# Mutating a helical minibinder against a HIT domain protein

A histidine, the last of the triad that gives the HIT family its name, lies in the site studied here, among loops and short helices that offer both polar and aromatic side chains. The target is a HIT domain-containing protein from a Chloroflexota bacterium, and the binder is an 84-residue minibinder with three helices. Every structure and outcome below is predicted by a model, and none has been checked by experiment.

Target sequence: MDFLYSCAFCNIAAKKLSAKIHFEDNEIIVFENALMGKWAPMMLLLIPRNHMEQKDLWQSNRLWNKLSKIATELGEKYCPKGFRLVSNFGTEGLQTQPHAHLHMIGRKHLGPYVDRNSTRNWEDWIE

Starting binder: GKTYLEEFSEYISKILKIIDDLSDKEIRKLMRKLKRKAEKLVKKAEKKGDPKEAMKILLMYNLFLEMFPEFLIFRSYSSSRNSQ

Predicted structure:
Amino acid sequence: MDFLYSCAFCNIAAKKLSAKIHFEDNEIIVFENALMGKWAPMMLLLIPRNHMEQKDLWQSNRLWNKLSKIATELGEKYCPKGFRLVSNFGTEGLQTQPHAHLHMIGRKHLGPYVDRNSTRNWEDWIE
Amino acid sequence: GKTYLEEFSEYISKILKIIDDLSDKEIRKLMRKLKRKAEKLVKKAEKKGDPKEAMKILLMYNLFLEMFPEFLIFRSYSSSRNSQ
């Protein structure tokens, strides 16, 4: 089996691929997006340790409640001026990783959710 | 020296410094360059016997696409037009 075709997030949870971890327990792991510090100063990924579809995480009740609580607690701690939680579903929703994940992004003005024109200056829209 | 992951990471950093100033034409050109760069460095890391490095490059590329969909959409559309 070619390692490159395996799930990167499963490999991070299993410690087969390194990542900078901010929180972990037996059910959830939180680690840095490699773009952290390059695009926004705070960029975390929150994932269930077990591989599951995005929908299954959102419909899991107890696990979703636990993950969402960790996300908001870390978001408030790291990003006192606000943060954005993003979950992408399917190709048109921009999901590139099949393993369920929630982005937490903050410490930067993030712009609108959807770009409907060709001017790409997000910060002009916030100020 | 510099690893292939470090080389890719620096390339991403360069893009992010200028991305807000790029025209749609410049983004399309850069999208193709970024894809080729990712593919090249993934292959080099695999050839060196470091599949973990290869996976980190690919993950960084894919997570970049989750944040900047212009790089994904323009690649697909441009390909179909060149078939004339």

At the start, binder helix 3 makes most of the contacts, running from the target's Phe3 past Thr96, His101 and His103 to Trp39. Helix 1 meets target Lys38 and Trp39, while helix 2 reaches target Leu4 and Arg120. Each round mutates the parent sequence, meaning the best binder so far, and is compared with it.

## Along helix 3

Round 1 makes the mutation F71I in helix 3, and the modelled interface improves. Binder Phe71 has no steady partner, whereas isoleucine rests against target Trp39. The neighbours rearrange too: binder Met67 and Phe68 leave Trp39, binder Glu70 meets it, and binder Arg28 and Phe68 settle on target Trp125. The smaller, branched side chain may let the binder fit both tryptophans better. F71I is carried forward.

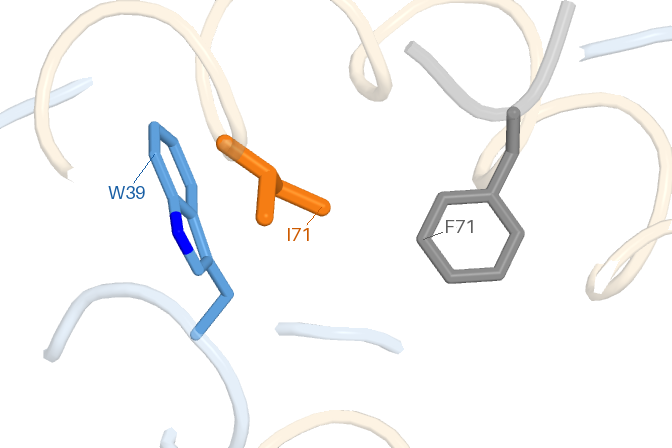
F71I beside target Trp39, with the old binder laid onto the new pose, the old side chain in gray, the new one in orange and the target in blue. Only one of the repeated predictions is pictured each time, with dashes for its possible hydrogen bonds; the text counts only contacts that most of the models share.

Round 2 combines L59W, E66T, P69L and I73F in helix 3 and comes out far behind in the prediction. Binder Glu66 hydrogen-bonds to target Thr96, His101 and His103; the shorter threonine still bonds to Thr96 but to neither histidine. Binder Trp59 leaves target Phe9 and Gln97 for contacts around Tyr5 and Asn11. Binder Leu69 stays on target Leu94, while position 73 loses target Pro112 and Trp122. The whole pose shifts and helix 1 loses its bonds to target Lys38, so no single mutation can be blamed.

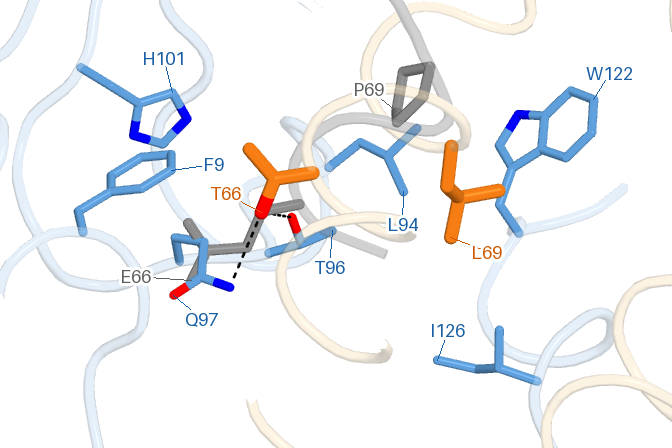
E66T and P69L near target Leu94, Thr96, Gln97 and His101, with the old binder laid onto the new pose.

Round 3 brings M55Q, E70F, I73N and Y77N to the same helix, and predicted affinity increases. Binder Gln55 keeps most of methionine's packing, and its amide adds hydrogen bonds to target Asn11 and the backbone of Phe3, Leu4 and Ser6. Binder Phe70 gives up a salt bridge with target Arg84, but still lies against Arg84 and Trp39 and now reaches Val86 and Tyr113. Binder Asn73 bonds to the backbone of target Pro112 and Tyr113, where isoleucine offers only nonpolar contact, and position 77 lets go of Pro112. Pairing amides with exposed backbone plausibly helps, though the effects are not separated. All four mutations join the parent sequence.

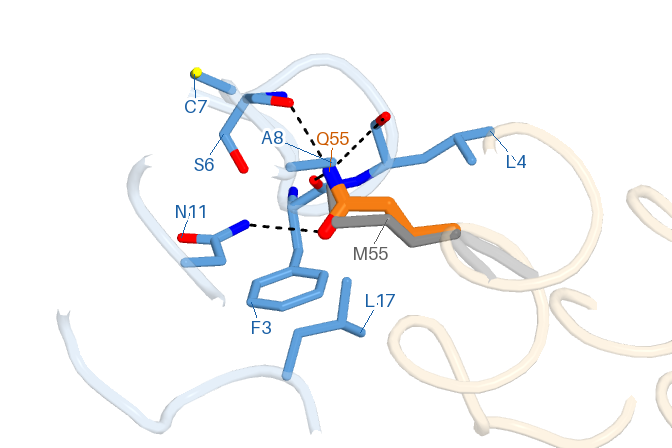
M55Q among target Phe3, Leu4, Ser6 and Asn11.

## Around the target's Thr96 and Phe9

Round 4 tries E46V in helix 2, N62G and E66D in helix 3, and S83G in the tail; the result is a poorer predicted binder. Binder Val46 removes a like charge near target Asp2 but only grazes Leu4. Binder Gly62 trades packing against target Thr96 for a backbone hydrogen bond, and position 83 has no steady contact either way. Binder Asp66 keeps the charge but loses target His101, perhaps because it is one carbon shorter.

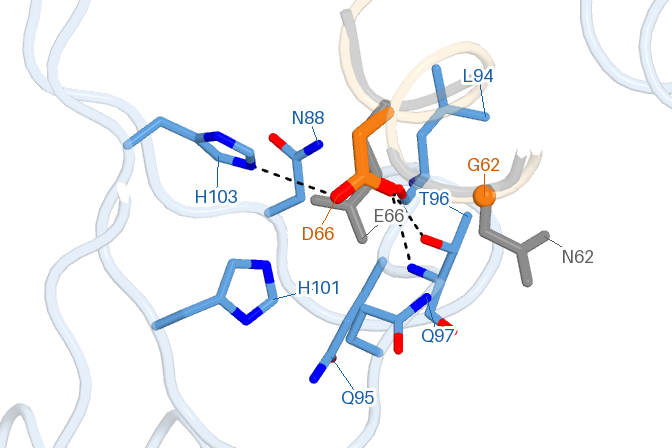
E66D and N62G beside target Thr96, His101 and His103.

In round 5, L59G alone lowers predicted affinity. Binder Leu59, in helix 3, nestles against target Ala8, Phe9 and Gln97, and glycine holds none of them. Lost packing is the likely cost, possibly compounded by glycine's tendency to loosen a helix.

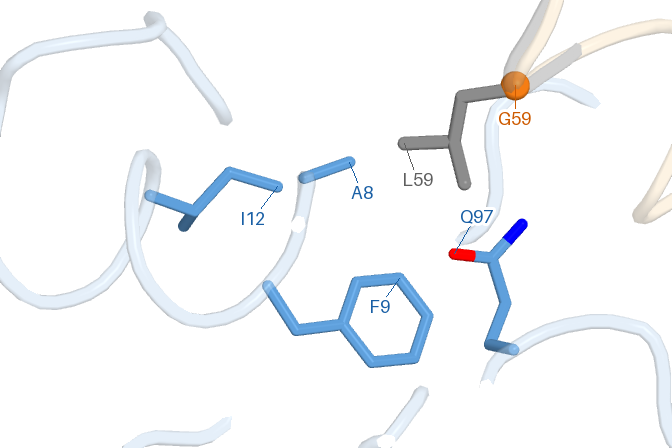
L59G facing target Ala8, Phe9, Ile12 and Gln97.

Round 6 places K52R, E66M, L72F and R75H along helix 3, and the modelled interface deteriorates sharply. Binder Met66 touches target His103 but makes none of glutamate's hydrogen bonds, and binder Phe72 loses target Trp125. Binder Arg52 keeps the bond to the backbone of target Lys16, while His75 on the binder removes a positive charge from beside target Arg120. The missing polar network is the leading suspect.

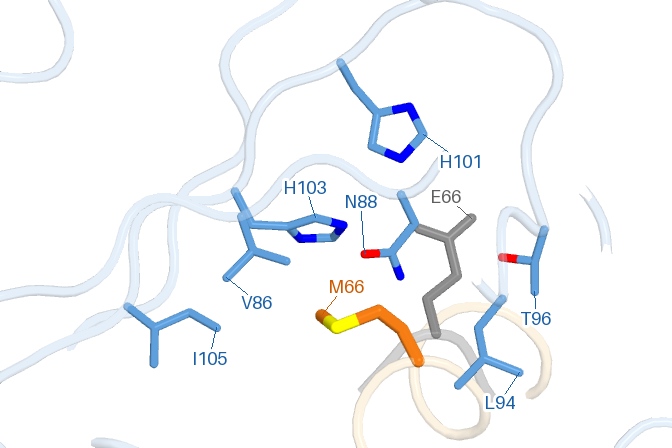
E66M near target Thr96, His101, His103 and Ile105.

## The tryptophans and the histidine pocket

Round 7 makes I27A in helix 2, and predicted affinity is essentially unchanged. Alanine still touches target Trp125, suggesting that isoleucine's extra bulk adds little here. The parent sequence keeps Ile27.

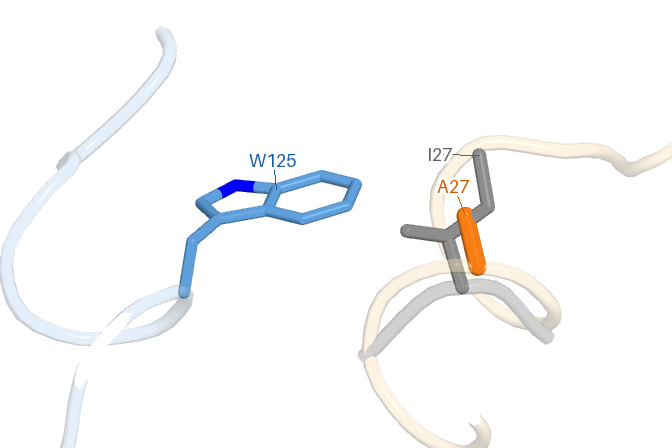
I27A next to target Trp125.

Round 8, with E66D, F70E, F74Y and N77W in helix 3, is expected to give a weaker binder. This time binder Asp66 bonds to both target histidines. Binder Glu70 restores the salt bridge with target Arg84 but loses Tyr113, and the binder's Tyr74 and Trp77 add packing along the target loop around His109. With so much retained or gained, the contacts do not readily explain the decline.

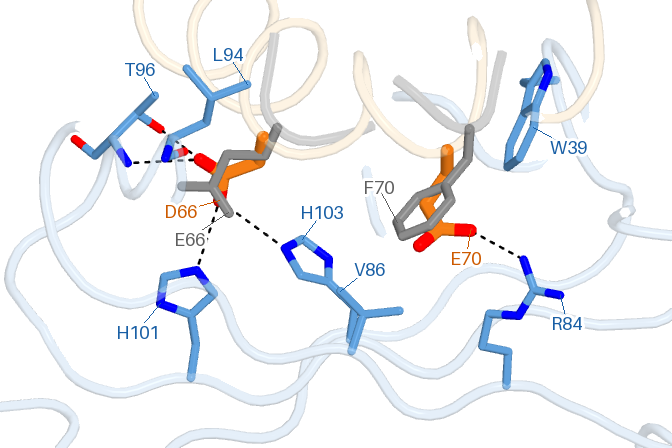
E66D and F70E with target Trp39, Arg84, Thr96, His101 and His103.

Round 9 joins L16F in helix 1 to F64W, E66V and S76A in helix 3, and predicted affinity decreases steeply. The variant cannot be placed reliably, so its contacts are unknown. In the parent sequence, Leu16 lies on target Lys38 and Trp39, Phe64 on target Leu35, and Ser76 bonds to target Asp115. Larger rings could crowd the first two sites, and valine and alanine cannot supply the side-chain hydrogen bonds they replace.

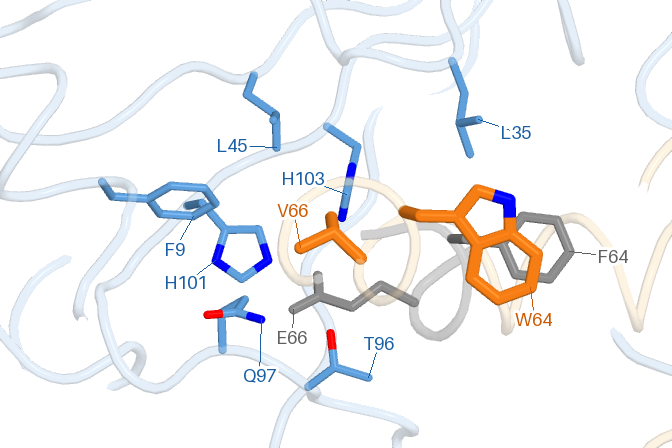
E66V and F64W with target Leu35, Thr96, His101 and His103.

Round 10 tests P51A, L58F, E66Q and L72R, all in helix 3, and yields a much poorer predicted binder. Binder Gln66 still bonds to target Thr96 and both histidines, but no longer to the Thr96 backbone. Binder Arg72 abandons leucine's packing against target Trp122 and Trp125 and puts a positive charge beside Arg120, a probable repulsion. Binder Ala51 stays on target Phe3, and binder Phe58 touches target Tyr5 as well as Leu4.

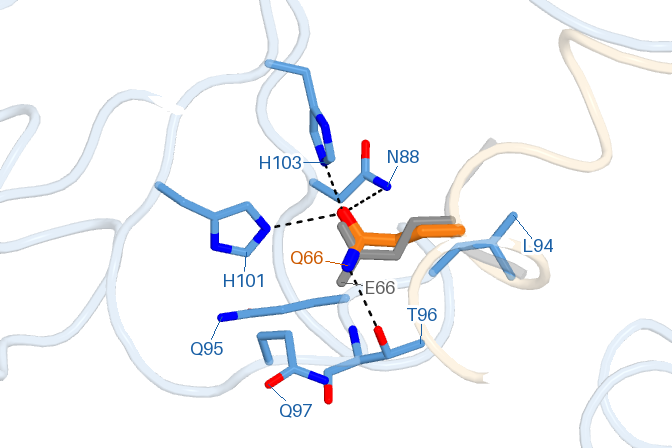
E66Q among target Asn88, Thr96, His101 and His103.

Round 11 isolates E66Q, which comes out behind in the prediction. The amide again misses the backbone of target Thr96, and here it loses His101 as well. Glutamine is nearly the same size as glutamate, so the pocket appears to prefer a charged group whose oxygens both accept hydrogen bonds. The deeper fall in round 10 probably owes something to the accompanying mutations.

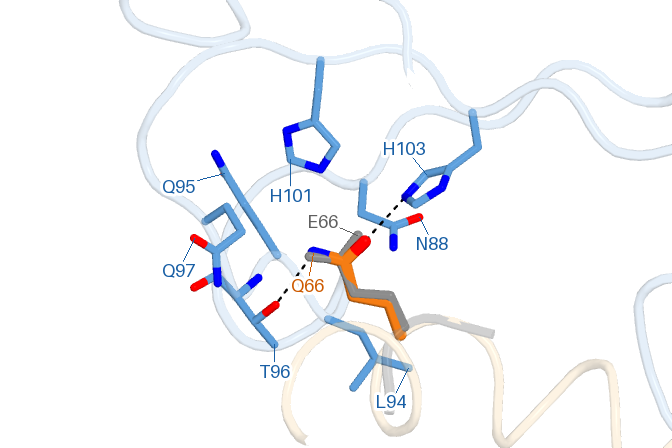
E66Q beside target Thr96, Gln97, His101 and His103.

## The target's N-terminal segment and Pro112 loop

With R28V in helix 2 and P51Y, K52M and Q55M in helix 3, round 12 sees the modelled interface deteriorate. Binder Val28 keeps target Trp125, and binder Tyr51 keeps target Phe3. Both methionines pack, but position 52 loses its bond to the backbone of target Lys16, and position 55 loses its bonds to target Asn11 and the N-terminal backbone. Like round 3, this suggests that the patch rewards polar tips despite its greasy side chains.

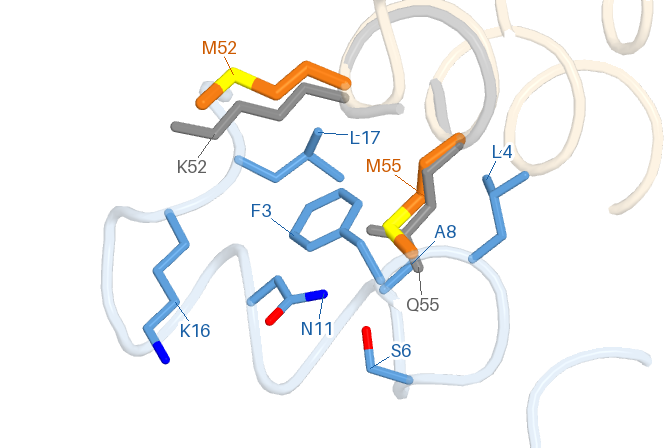
Q55M and K52M near target Phe3, Ser6, Asn11, Lys16 and Leu17.

Round 13 introduces L16D in helix 1 with N62K, L65N and N73Y in helix 3, and falls far behind in the prediction. No dependable pose emerges. In the parent sequence, Asn62 rests on target Thr96 and Leu65 only brushes target Leu94 and Ile126. Putting a charge where binder Leu16 meets target Trp39, or removing the amide that bonds to the target's Pro112 loop, could be costly, but the cause is unresolved.

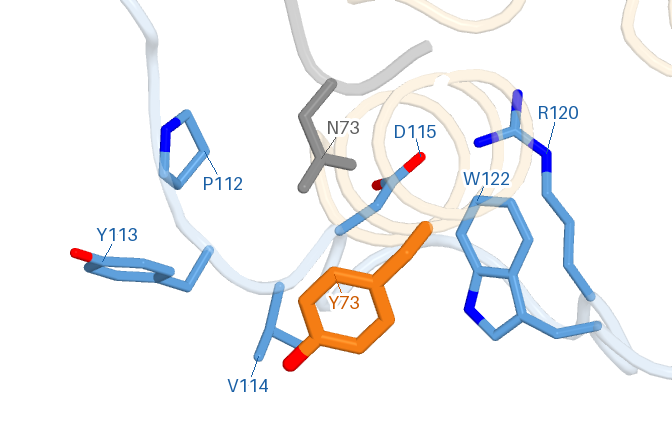
N73Y near target Pro112, Tyr113 and Trp122, with the variant laid onto the earlier design's pose.

## The central strands and their rim

Round 14 makes M67L in helix 3 and finishes about level in the prediction. Leucine keeps target His103 and Ile105 while giving up Leu35 and Met43, so a shorter hydrophobic side chain seems sufficient against these strands. The parent sequence retains Met67.

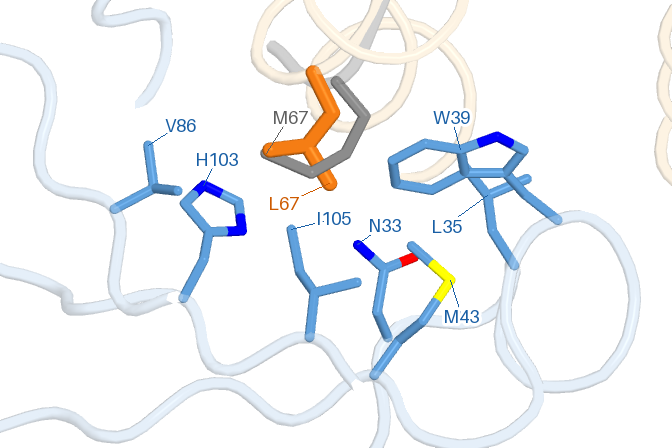
M67L among target Leu35, Met43, His103 and Ile105.

In round 15, L63D, one helical turn away, leaves predicted affinity about the same. Leucine lies against target Asn33 and Leu45; aspartate keeps Asn33 and hydrogen-bonds to the backbone of Ala34. New polar contacts may offset the lost packing, which includes that of binder Leu59 against target Ala8 and Gln97. The mutation is not carried forward.

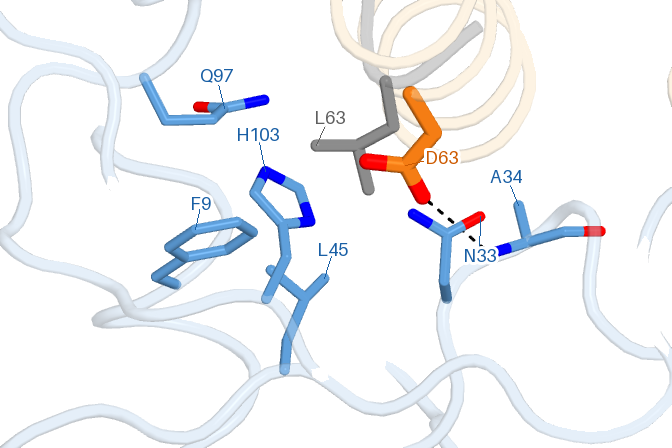
L63D beside target Asn33, Ala34 and Leu45.

Round 16 combines D24F in helix 2 with L65F, E66L and F74Q in helix 3, and the variant is expected to be a far weaker binder. Binder Leu66 touches target His103 without hydrogen bonding, and binder Phe24 forfeits the salt bridge to target Arg120. Binder Phe65 gains firmer contact with target Ile126, and binder Gln74 exchanges packing for a bond to the backbone of target His109. Losing both carboxylates probably outweighs these additions.

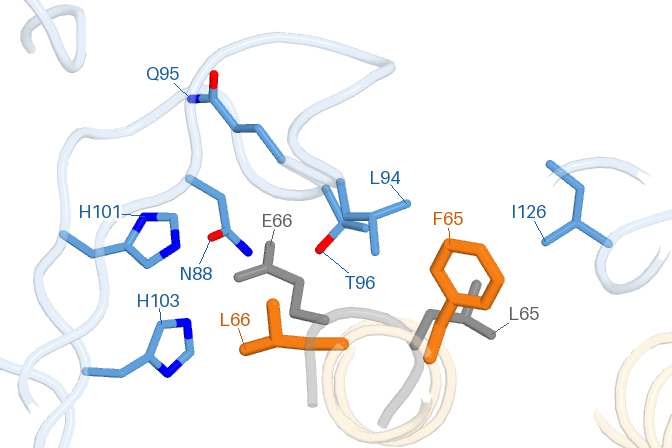
E66L and L65F with target Thr96, His101, His103 and Ile126.

Round 17 sets L16N in helix 1 alongside K52R, K56R and L59T in helix 3, and predicted affinity decreases. The arginines preserve the lysines' bonds to target Lys16 and Ser18. Binder Asn16 bonds to the backbone of target Lys38 and Trp39, but binder Ser9 and Ser13 lose their bonds to Lys38. Binder Thr59 keeps target Ala8 without reaching Phe9 or Gln97, a plausible cost given round 5.

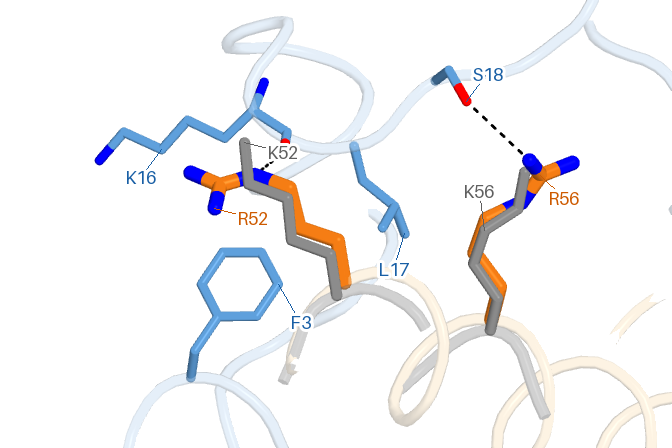
K52R and K56R near target Phe3, Lys16, Leu17 and Ser18.

## The whole interface

The best design overall is the one made in round 3, carrying M55Q, E70F, F71I, I73N and Y77N. It is a better predicted binder than the start, and its interface is modelled with confidence.

Final binder: GKTYLEEFSEYISKILKIIDDLSDKEIRKLMRKLKRKAEKLVKKAEKKGDPKEAQKILLMYNLFLEMFPFILNFRSNSSSRNSQ

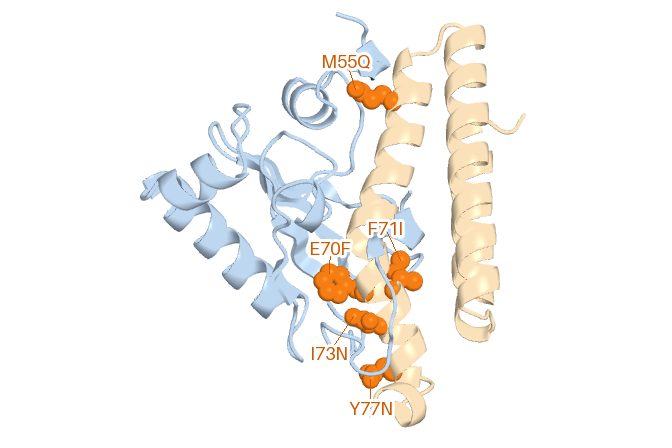
The final complex, with the target in pale blue, the binder in pale orange and the side chains that differ from the start as orange spheres.

The predictions favor a binder whose helix 3 presents glutamate at position 66 to target Thr96, His101 and His103. Every variant replacing it falls behind, although only glutamine is tested alone. They also favor leucine at 59 against target Ala8, Phe9 and Gln97, and isoleucine over phenylalanine at 71 beside target Trp39, both supported by single mutations.

Grouped mutations point, less firmly, to amides at binder positions 55 and 73 that bond to target backbone, phenylalanine at 70, leucines at 16 and 72 against the target's tryptophans, and aspartate at 24 opposite target Arg120. Binder positions 27, 63 and 67 tolerate alanine, aspartate and leucine respectively. The models argue against shrinking binder Leu59, exchanging hydrogen-bonding side chains at 55 or 66 for nonpolar ones, and probably against a positive charge at 72, next to target Arg120.